Client: The target is a bacterial nucleotidyltransferase domain-containing protein, with this sequence: MNPKKIDLSQIINAILREVDAEKVILFGSRARGDNKPTSDLDLLVIEKGKFSKERSRWNETKKIRMALKDYKISKDILVFTEEEVNYWKDSINHIIPTCLEEGKVLYERS

The starting minibinder is: QINYAKLVEEGRERNKYGPGYDAVFDASVGDEELDALAGALMDAYDRYAILREDVDPADVTALANEFQAAVNQ

Structure prediction before any mutation:
Amino acid sequence: MNPKKIDLSQIINAILREVDAEKVILFGSRARGDNKPTSDLDLLVIEKGKFSKERSRWNETKKIRMALKDYKISKDILVFTEEEVNYWKDSINHIIPTCLEEGKVLYERS
Amino acid sequence: QINYAKLVEEGRERNKYGPGYDAVFDASVGDEELDALAGALMDAYDRYAILREDVDPADVTALANEFQAAVNQ
């Protein structure tokens, strides 16, 4: 049986079933277009509100990773709040500016 | 054998999780004790490596070593 093929539309739908995302951004080689079939899947998921014991970054990320477990590639799933993204967006040598500049917005709440 | 403390430092150098997160997630799936340790480790990692908060690196290393010890049992 073949590994599940990368289908960005289905990936977005799977993420939206698990978390209340405001925006999902593809970054890294797949966003730049210099990827190989085995390249990492690099996603930035942006949520409103602050994390808490009841809604932690670890648990949000686990829900997404579990939903995507049948994709047999390495995944770098970053889950940030809007507040955190705004804090880092102008910081040199942080990943957030890179995600915002080179990334492709795959989903944005209307 | 996976070295979780080394993966944490590699992630910090790259400003993202990288393969360290995959390794921690994969090891903890289906194991309640490992999941709890993974949560503590990854919360500290987030503050240290991703958010660049003023976290004592020794505390993150200690959590990585605790997770490592539990994985090795």

Consultant: Every structure and outcome here is a computed prediction, not a measurement.

Client: Does tryptophan-facing position 35, in the binder's third helix, make a weaker or stronger partner with tyrosine in place of Asp35?

Consultant: Weaker, the prediction suggests. Asp35 hydrogen-bonds to target Trp58 and forms a salt bridge with Lys62. Tyrosine packs against both and hydrogen-bonds to Trp58 and Asn59, but gives up the charge pairing, and binder Tyr21 loses touch with target Arg65. The bulky ring may fit awkwardly here. The starting design remains the current lead.

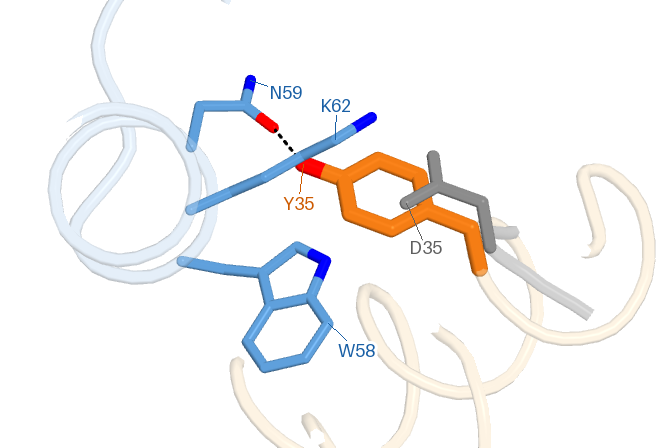
Tyrosine in place of Asp35 near target Trp58, Asn59 and Lys62, with the old side chain gray, the new one orange and target residues blue. The close-ups each come from a single predicted structure, whose polar contacts are dashed; some don't hold up in repeat predictions, and the text doesn't count them.

Client: What does glutamine in place of Tyr17, in a binder loop, do to binding strength?

Consultant: Predicted strength drops sharply. Tyr17 rests against target Ile77 and Leu78, whereas the glutamine candidate has no reliable placement on the target. A flexible polar side chain probably cannot replace an aromatic ring on that greasy patch.

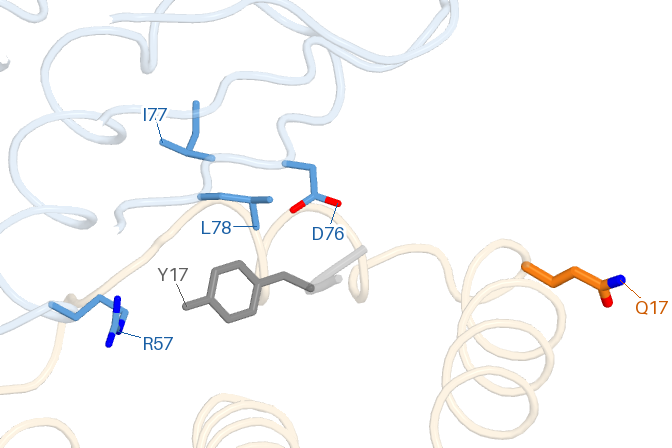
Glutamine in place of Tyr17, overlaid on the earlier pose, near target Arg57, Asp76, Ile77 and Leu78.

Client: Is binding impaired by lysine in place of Tyr17 together with glutamate in place of Asp35?

Consultant: Yes, severely, in the prediction. No trustworthy complex emerges, so there are no new contacts to read. Losing the Tyr17 ring is the likelier cause, since replacing it alone is already so damaging.

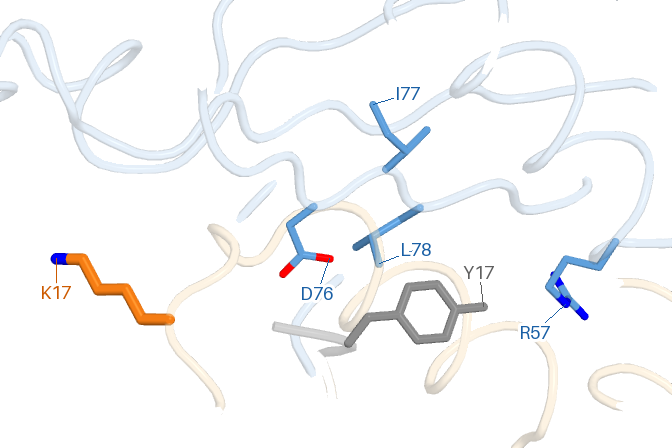
Lysine in place of Tyr17, overlaid on the earlier pose, near target Arg57, Asp76, Ile77 and Leu78.

Client: What happens to affinity with isoleucine in place of second-helix Phe25 and third-helix Ala38, plus leucine in place of third-helix Ile50?

Consultant: Predicted affinity falls steeply, and the binding arrangement becomes uncertain. In the current lead, Phe25 covers target Trp58, Lys62, Arg65 and Met66, Ala38 sits against Trp58, and Ile50 meets Phe80 and makes a backbone hydrogen bond to His94. The replacements are all hydrophobic, so shape may be the problem, but no single change can be blamed.

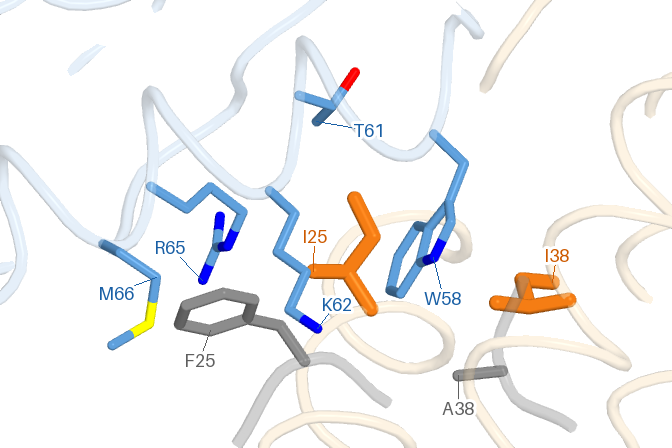
Isoleucine in place of Phe25 and Ala38, near target Trp58, Thr61, Lys62, Arg65 and Met66.

Client: Would we improve on the current lead with arginine in place of loop residue Lys16, asparagine in place of second-helix Gly18 and isoleucine in place of the binder's fourth-helix Thr61?

Consultant: Yes, a predicted improvement, and this candidate becomes the current lead. Lys16 only grazes target Asp42 and Asp76, while arginine lies against Ile95. Gly18 brushes target Asp76, but neither Asn18 nor binder position 61 holds a lasting contact. Binder Asp35 also loses its hydrogen bond to target Trp58. The contacts do not establish which change helps.

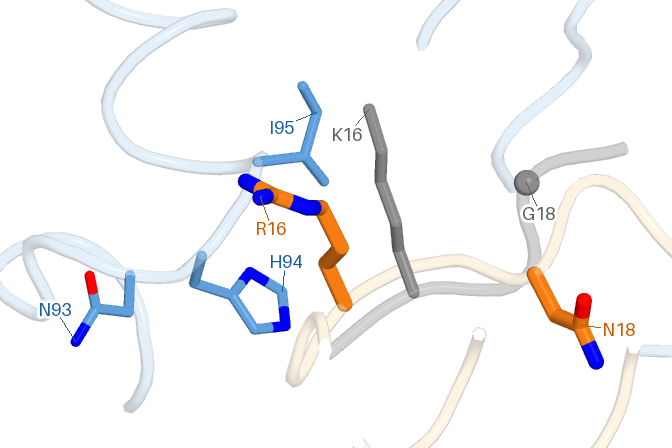
Arginine in place of Lys16 and asparagine in place of Gly18, with the old binder overlaid on the new pose, near target Asn93, His94 and Ile95.

Client: Which way does affinity move with leucine in place of Phe25, glycine in place of Ala38 and serine in place of third-helix Met42?

Consultant: Downward, as modelled. Leucine meets target Trp58, Thr61 and Lys62, but misses Arg65 and Met66, which Phe25 reaches. Gly38 hardly reaches Trp58, though Ser42 still touches it as methionine does. Smaller side chains plausibly leave this surface less well covered, and glycine may also loosen the helix.

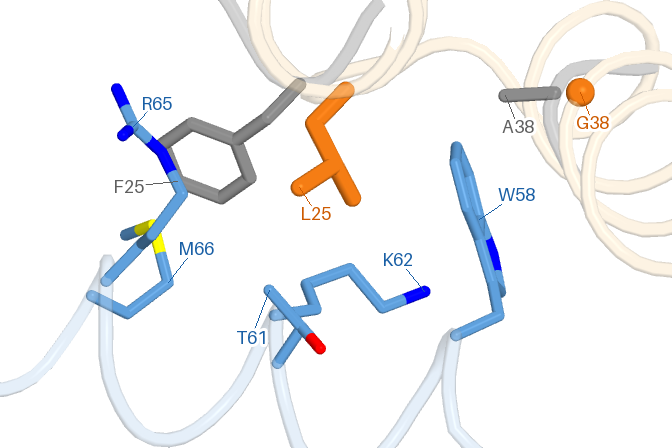
Leucine in place of Phe25 and glycine in place of Ala38, near target Trp58, Thr61, Lys62, Arg65 and Met66.

Client: Is the candidate with threonine in place of Arg16 a weaker or stronger partner?

Consultant: Apparently neither, by prediction. The shorter threonine only skims target Ile95, so arginine's packing there seems to contribute little. The current lead keeps Arg16.

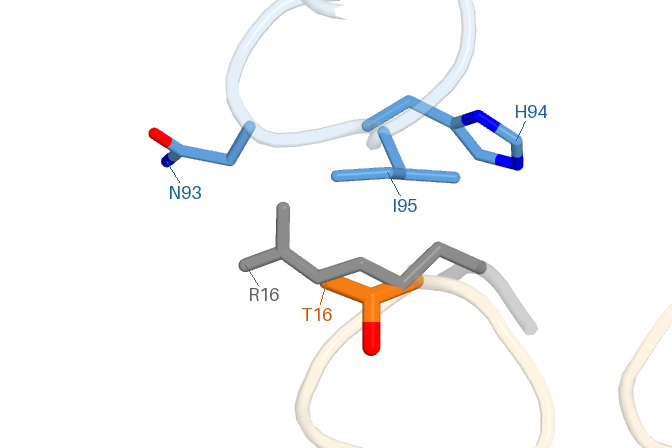
Threonine in place of Arg16, near target Asn93, His94 and Ile95.

Client: What is the impact of restoring lysine in place of Arg16?

Consultant: Computed binding strength is essentially unaffected, although lysine loses the contact with target Ile95 and finds no other. Arg16 stays, but it is unlikely to explain the earlier gain by itself.

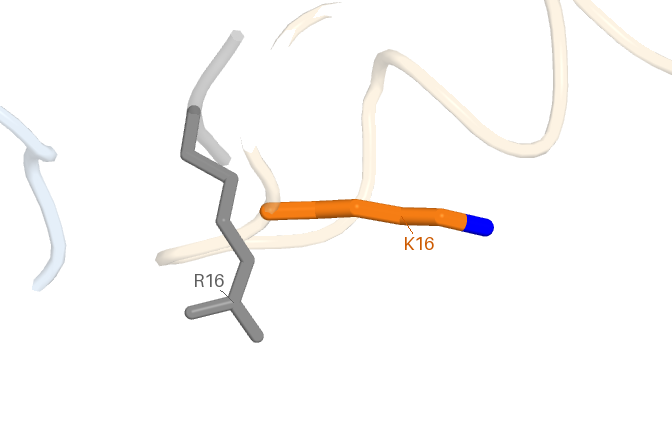
Lysine in place of Arg16, with the old binder overlaid on the new pose and no target residue close enough to draw.

Client: Does binding suffer with histidine in place of Tyr17 and tyrosine in place of Phe25?

Consultant: Yes, it is predicted to suffer. Tyr17 now packs against target Ile95, while histidine makes only glancing contact with Leu78 and Ile95. Tyr25 keeps target Lys62 but loses Arg65 and Met66. Both rings become more polar and pack less, so either could be responsible.

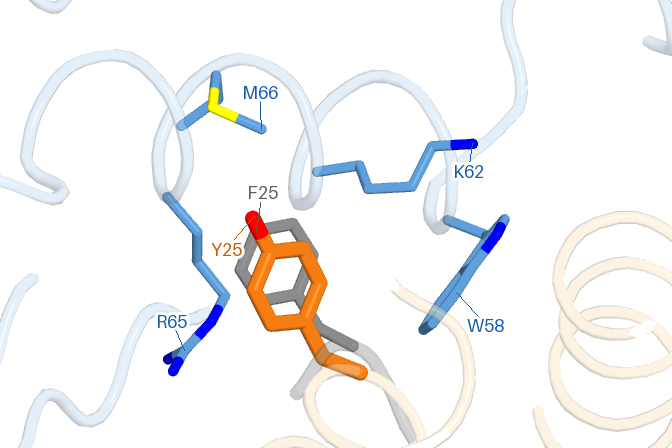
Tyrosine in place of Phe25, near target Trp58, Lys62, Arg65 and Met66.

Client: What happens to affinity when glutamate is introduced in place of Asp22, in the second helix?

Consultant: Predicted affinity rises, giving a new current lead. Glutamate keeps aspartate's salt bridge to target Arg65, packs along that arginine, and hydrogen-bonds to Ser74 and the backbone of Lys75. Its extra carbon probably helps it reach those partners. Binder Asn15 also gains contacts with target Asn93 and the His94 backbone.

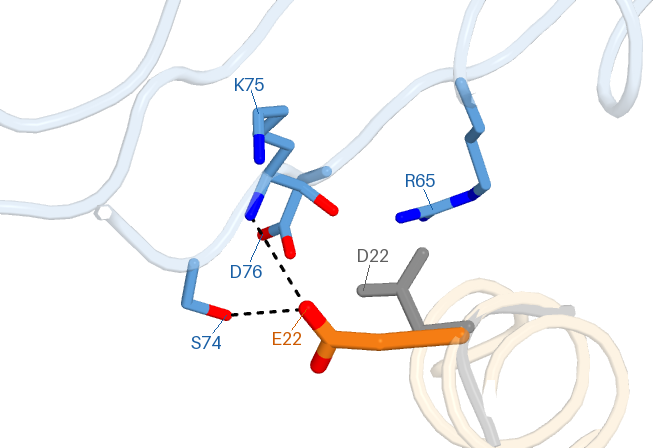
Glutamate in place of Asp22, near target Arg65, Ser74, Lys75 and Asp76.

Client: Would tyrosine in place of Phe25, on its own, improve the current lead?

Consultant: No, it is a predicted setback. The ring still meets target Trp58, Lys62 and Arg65 but loses Met66, perhaps because a hydroxyl suits that nonpolar neighbor poorly. Binder Asn15 and Arg52 also lose hydrogen bonds to the target backbone at His94 and Asn93, respectively.

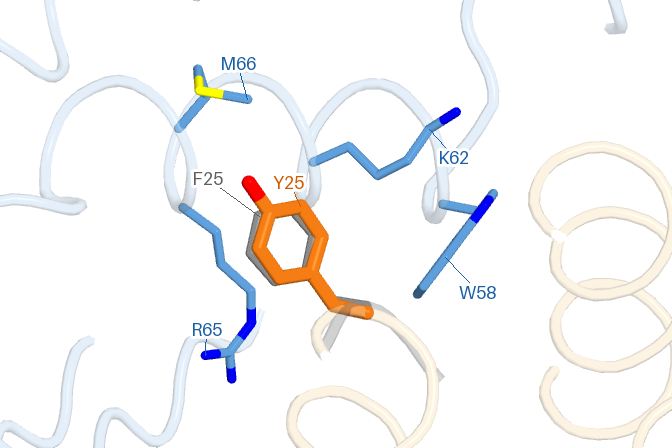
Tyrosine in place of Phe25, beside target Trp58, Lys62, Arg65 and Met66.

Client: Where does affinity go with glycine in place of Asn18 and aspartate in place of fourth-helix Ala69?

Consultant: Upward in the prediction, so both changes carry forward. By this stage Asn18 hydrogen-bonds to target Arg65, Asp76 and the backbone of Lys75 and Ile77, whereas glycine merely brushes Arg65, Asp76 and Leu78. Binder position 69 has no steady contact either way. The contacts do not explain this gain.

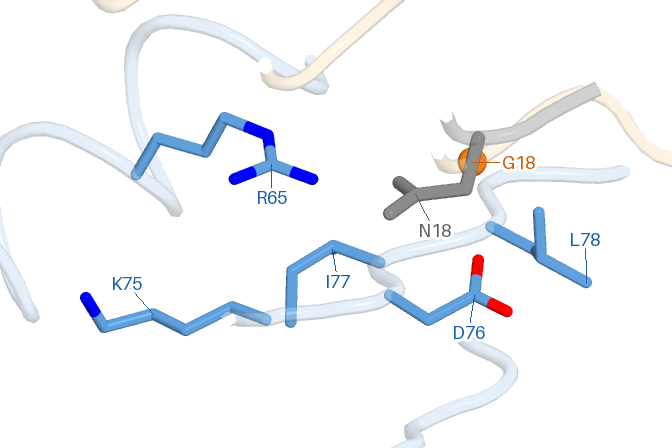
Glycine in place of Asn18, near target Arg65, Lys75, Asp76, Ile77 and Leu78.

Client: Is the binder weaker or stronger with proline in place of N-terminal Gln1, glycine in place of loop residue Asn15 and aspartate in place of its fourth-helix Asn65?

Consultant: Weaker, it appears from the prediction. Asn15 hydrogen-bonds to the backbone of target Asn93 and packs against His94, while glycine only skims that region. Binder Arg14 and Tyr17 gain hydrogen bonds to the target backbone, yet these do not rescue the candidate. Binder positions 1 and 65 make no lasting contact, and the cause remains unresolved.

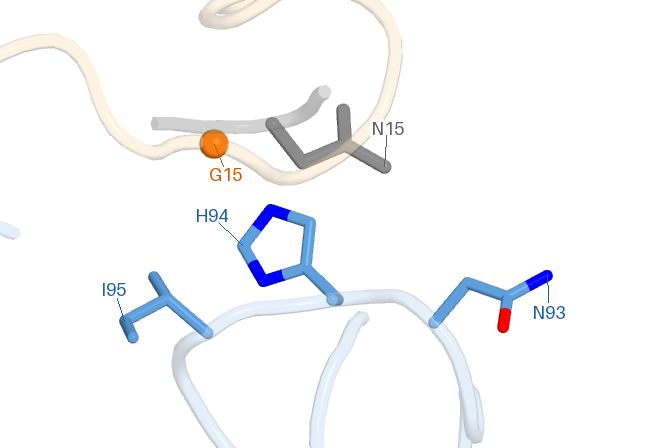
Glycine in place of Asn15, near target Asn93, His94 and Ile95.

Client: How does phenylalanine in place of Tyr17 affect binding strength?

Consultant: Predicted strength decreases. In the current lead, Tyr17 packs against target Phe80 and hydrogen-bonds to His94. Phenylalanine lacks the hydroxyl, loses that bond and settles against Leu78 and Ile95 instead. The site seems to reward both the ring and its polar tip.

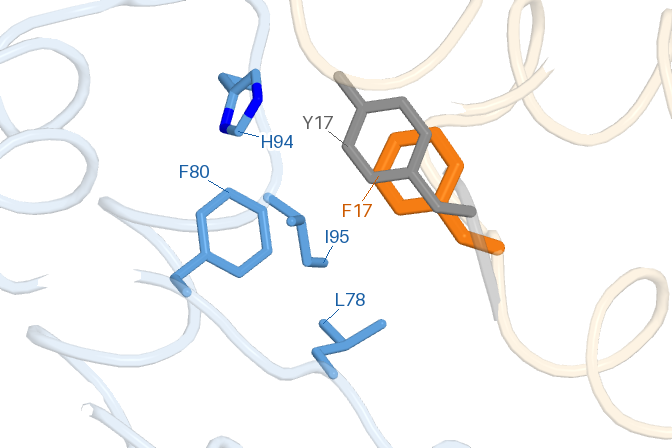
Phenylalanine in place of Tyr17, near target Leu78, Phe80, His94 and Ile95.

Client: Is binding impaired by proline in place of Gln1, glycine in place of Asn15, methionine in place of second-helix Gly20 and threonine in place of Glu22?

Consultant: Not at all; predicted binding is enhanced, and this becomes the current lead. Gly15 trades asparagine's contacts for a backbone-to-backbone hydrogen bond with target Ile95. Thr22 gives up the salt bridge but hydrogen-bonds to target Arg65 and still holds the Lys75 backbone. Pro1 and Met20 make no steady contact, though methionine might stabilize the helix. Pro1 and Gly15 also appear in a weaker candidate, so the credit belongs to the combination.

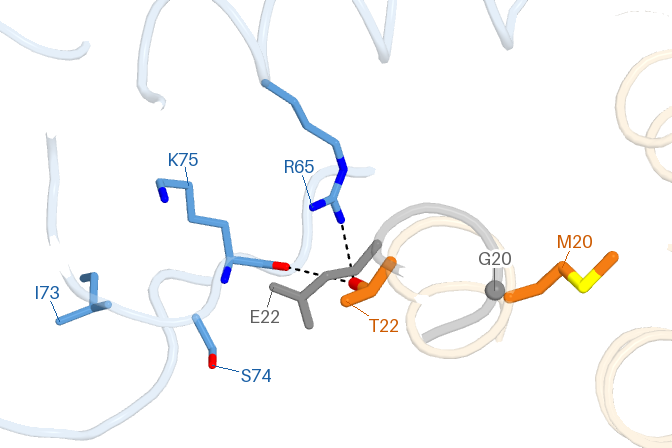
Threonine in place of Glu22 and methionine in place of Gly20, near target Arg65, Ile73, Ser74 and Lys75.

Client: What happens to affinity with tyrosine in place of Phe25 in this new setting?

Consultant: Predicted affinity holds steady. Tyrosine again loses target Met66 while keeping Lys62 and Arg65. This time binder Arg52 gains a hydrogen bond to the backbone of target Asn93, which may compensate. Phe25 stays.

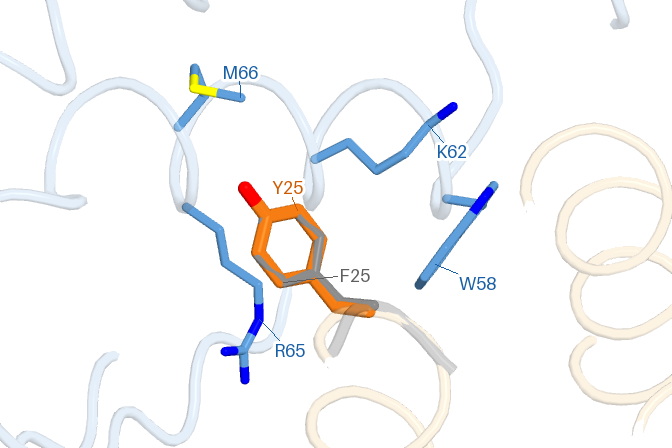
Tyrosine in place of Phe25, alongside target Trp58, Lys62, Arg65 and Met66.

Client: Would glutamate in place of Asp35 improve the current lead?

Consultant: No, it is a lateral move in the prediction, and Asp35 stays. Glutamate loses the salt bridge to target Lys62 and makes no steady contact, which suggests that this pairing is dispensable here.

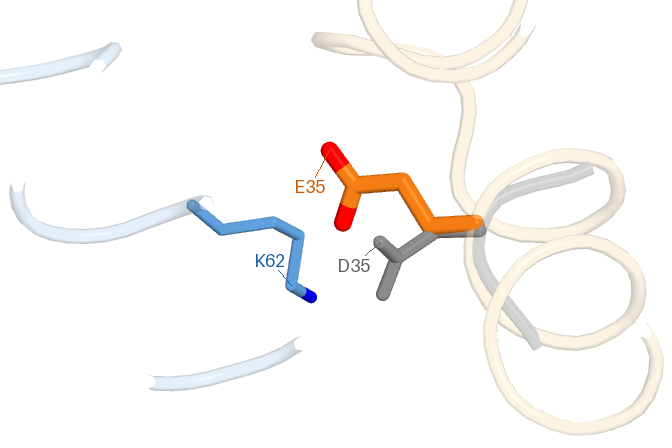
Glutamate in place of Asp35, near target Lys62.

Client: Which design comes out best, and what does this target want from a binder?

Consultant: The best is the current lead, which is predicted to bind far better than the start and has a confidently modelled interface. It carries Pro1, Gly15, Arg16, Met20, Thr22, Ile61 and Asp69, with position 18 back to glycine: PINYAKLVEEGRERGRYGPMYTAVFDASVGDEELDALAGALMDAYDRYAILREDVDPADVIALANEFQDAVNQ

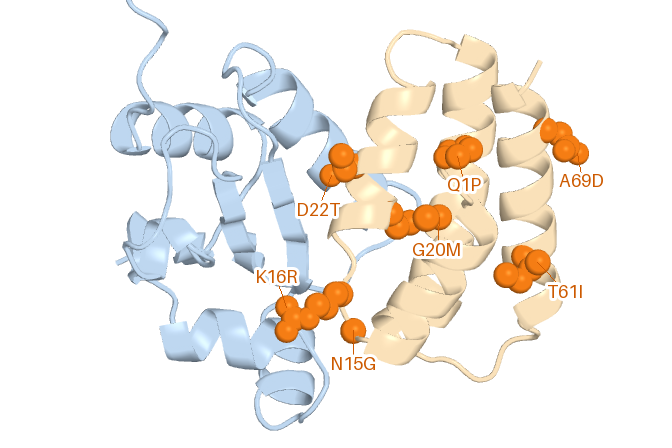
The final complex, with the target pale blue, the binder pale orange and side chains that differ from the start as orange spheres.

Consultant: The predictions favor two aromatic anchors on the binder: tyrosine at 17, against target Phe80, His94 and Ile95, and phenylalanine at 25, across target Lys62, Arg65 and Met66. Binder Tyr21, Val24, Ala38 and Met42 give target Trp58 a largely nonpolar surround. Position 22 suits a polar side chain that engages both target Arg65 and the Lys75 backbone, and it need not be charged. Binder Gly15 bonds to the backbone of target Ile95.

Along the rest of the interface, binder Asp46 pairs with target Arg57, and binder Ile50, Leu51 and Arg52 meet target Phe80, Glu84 and Trp88, respectively, though none of these is tested alone. Binder position 16 is tolerant, and position 35 accepts either acidic residue.

The predictions argue against replacing Tyr17, putting tyrosine at 35, or shrinking the side chains at 25, 38 and 42 together. Tyrosine at 25 is neutral at best, and extra hydrogen bonds do not by themselves mean stronger predicted binding.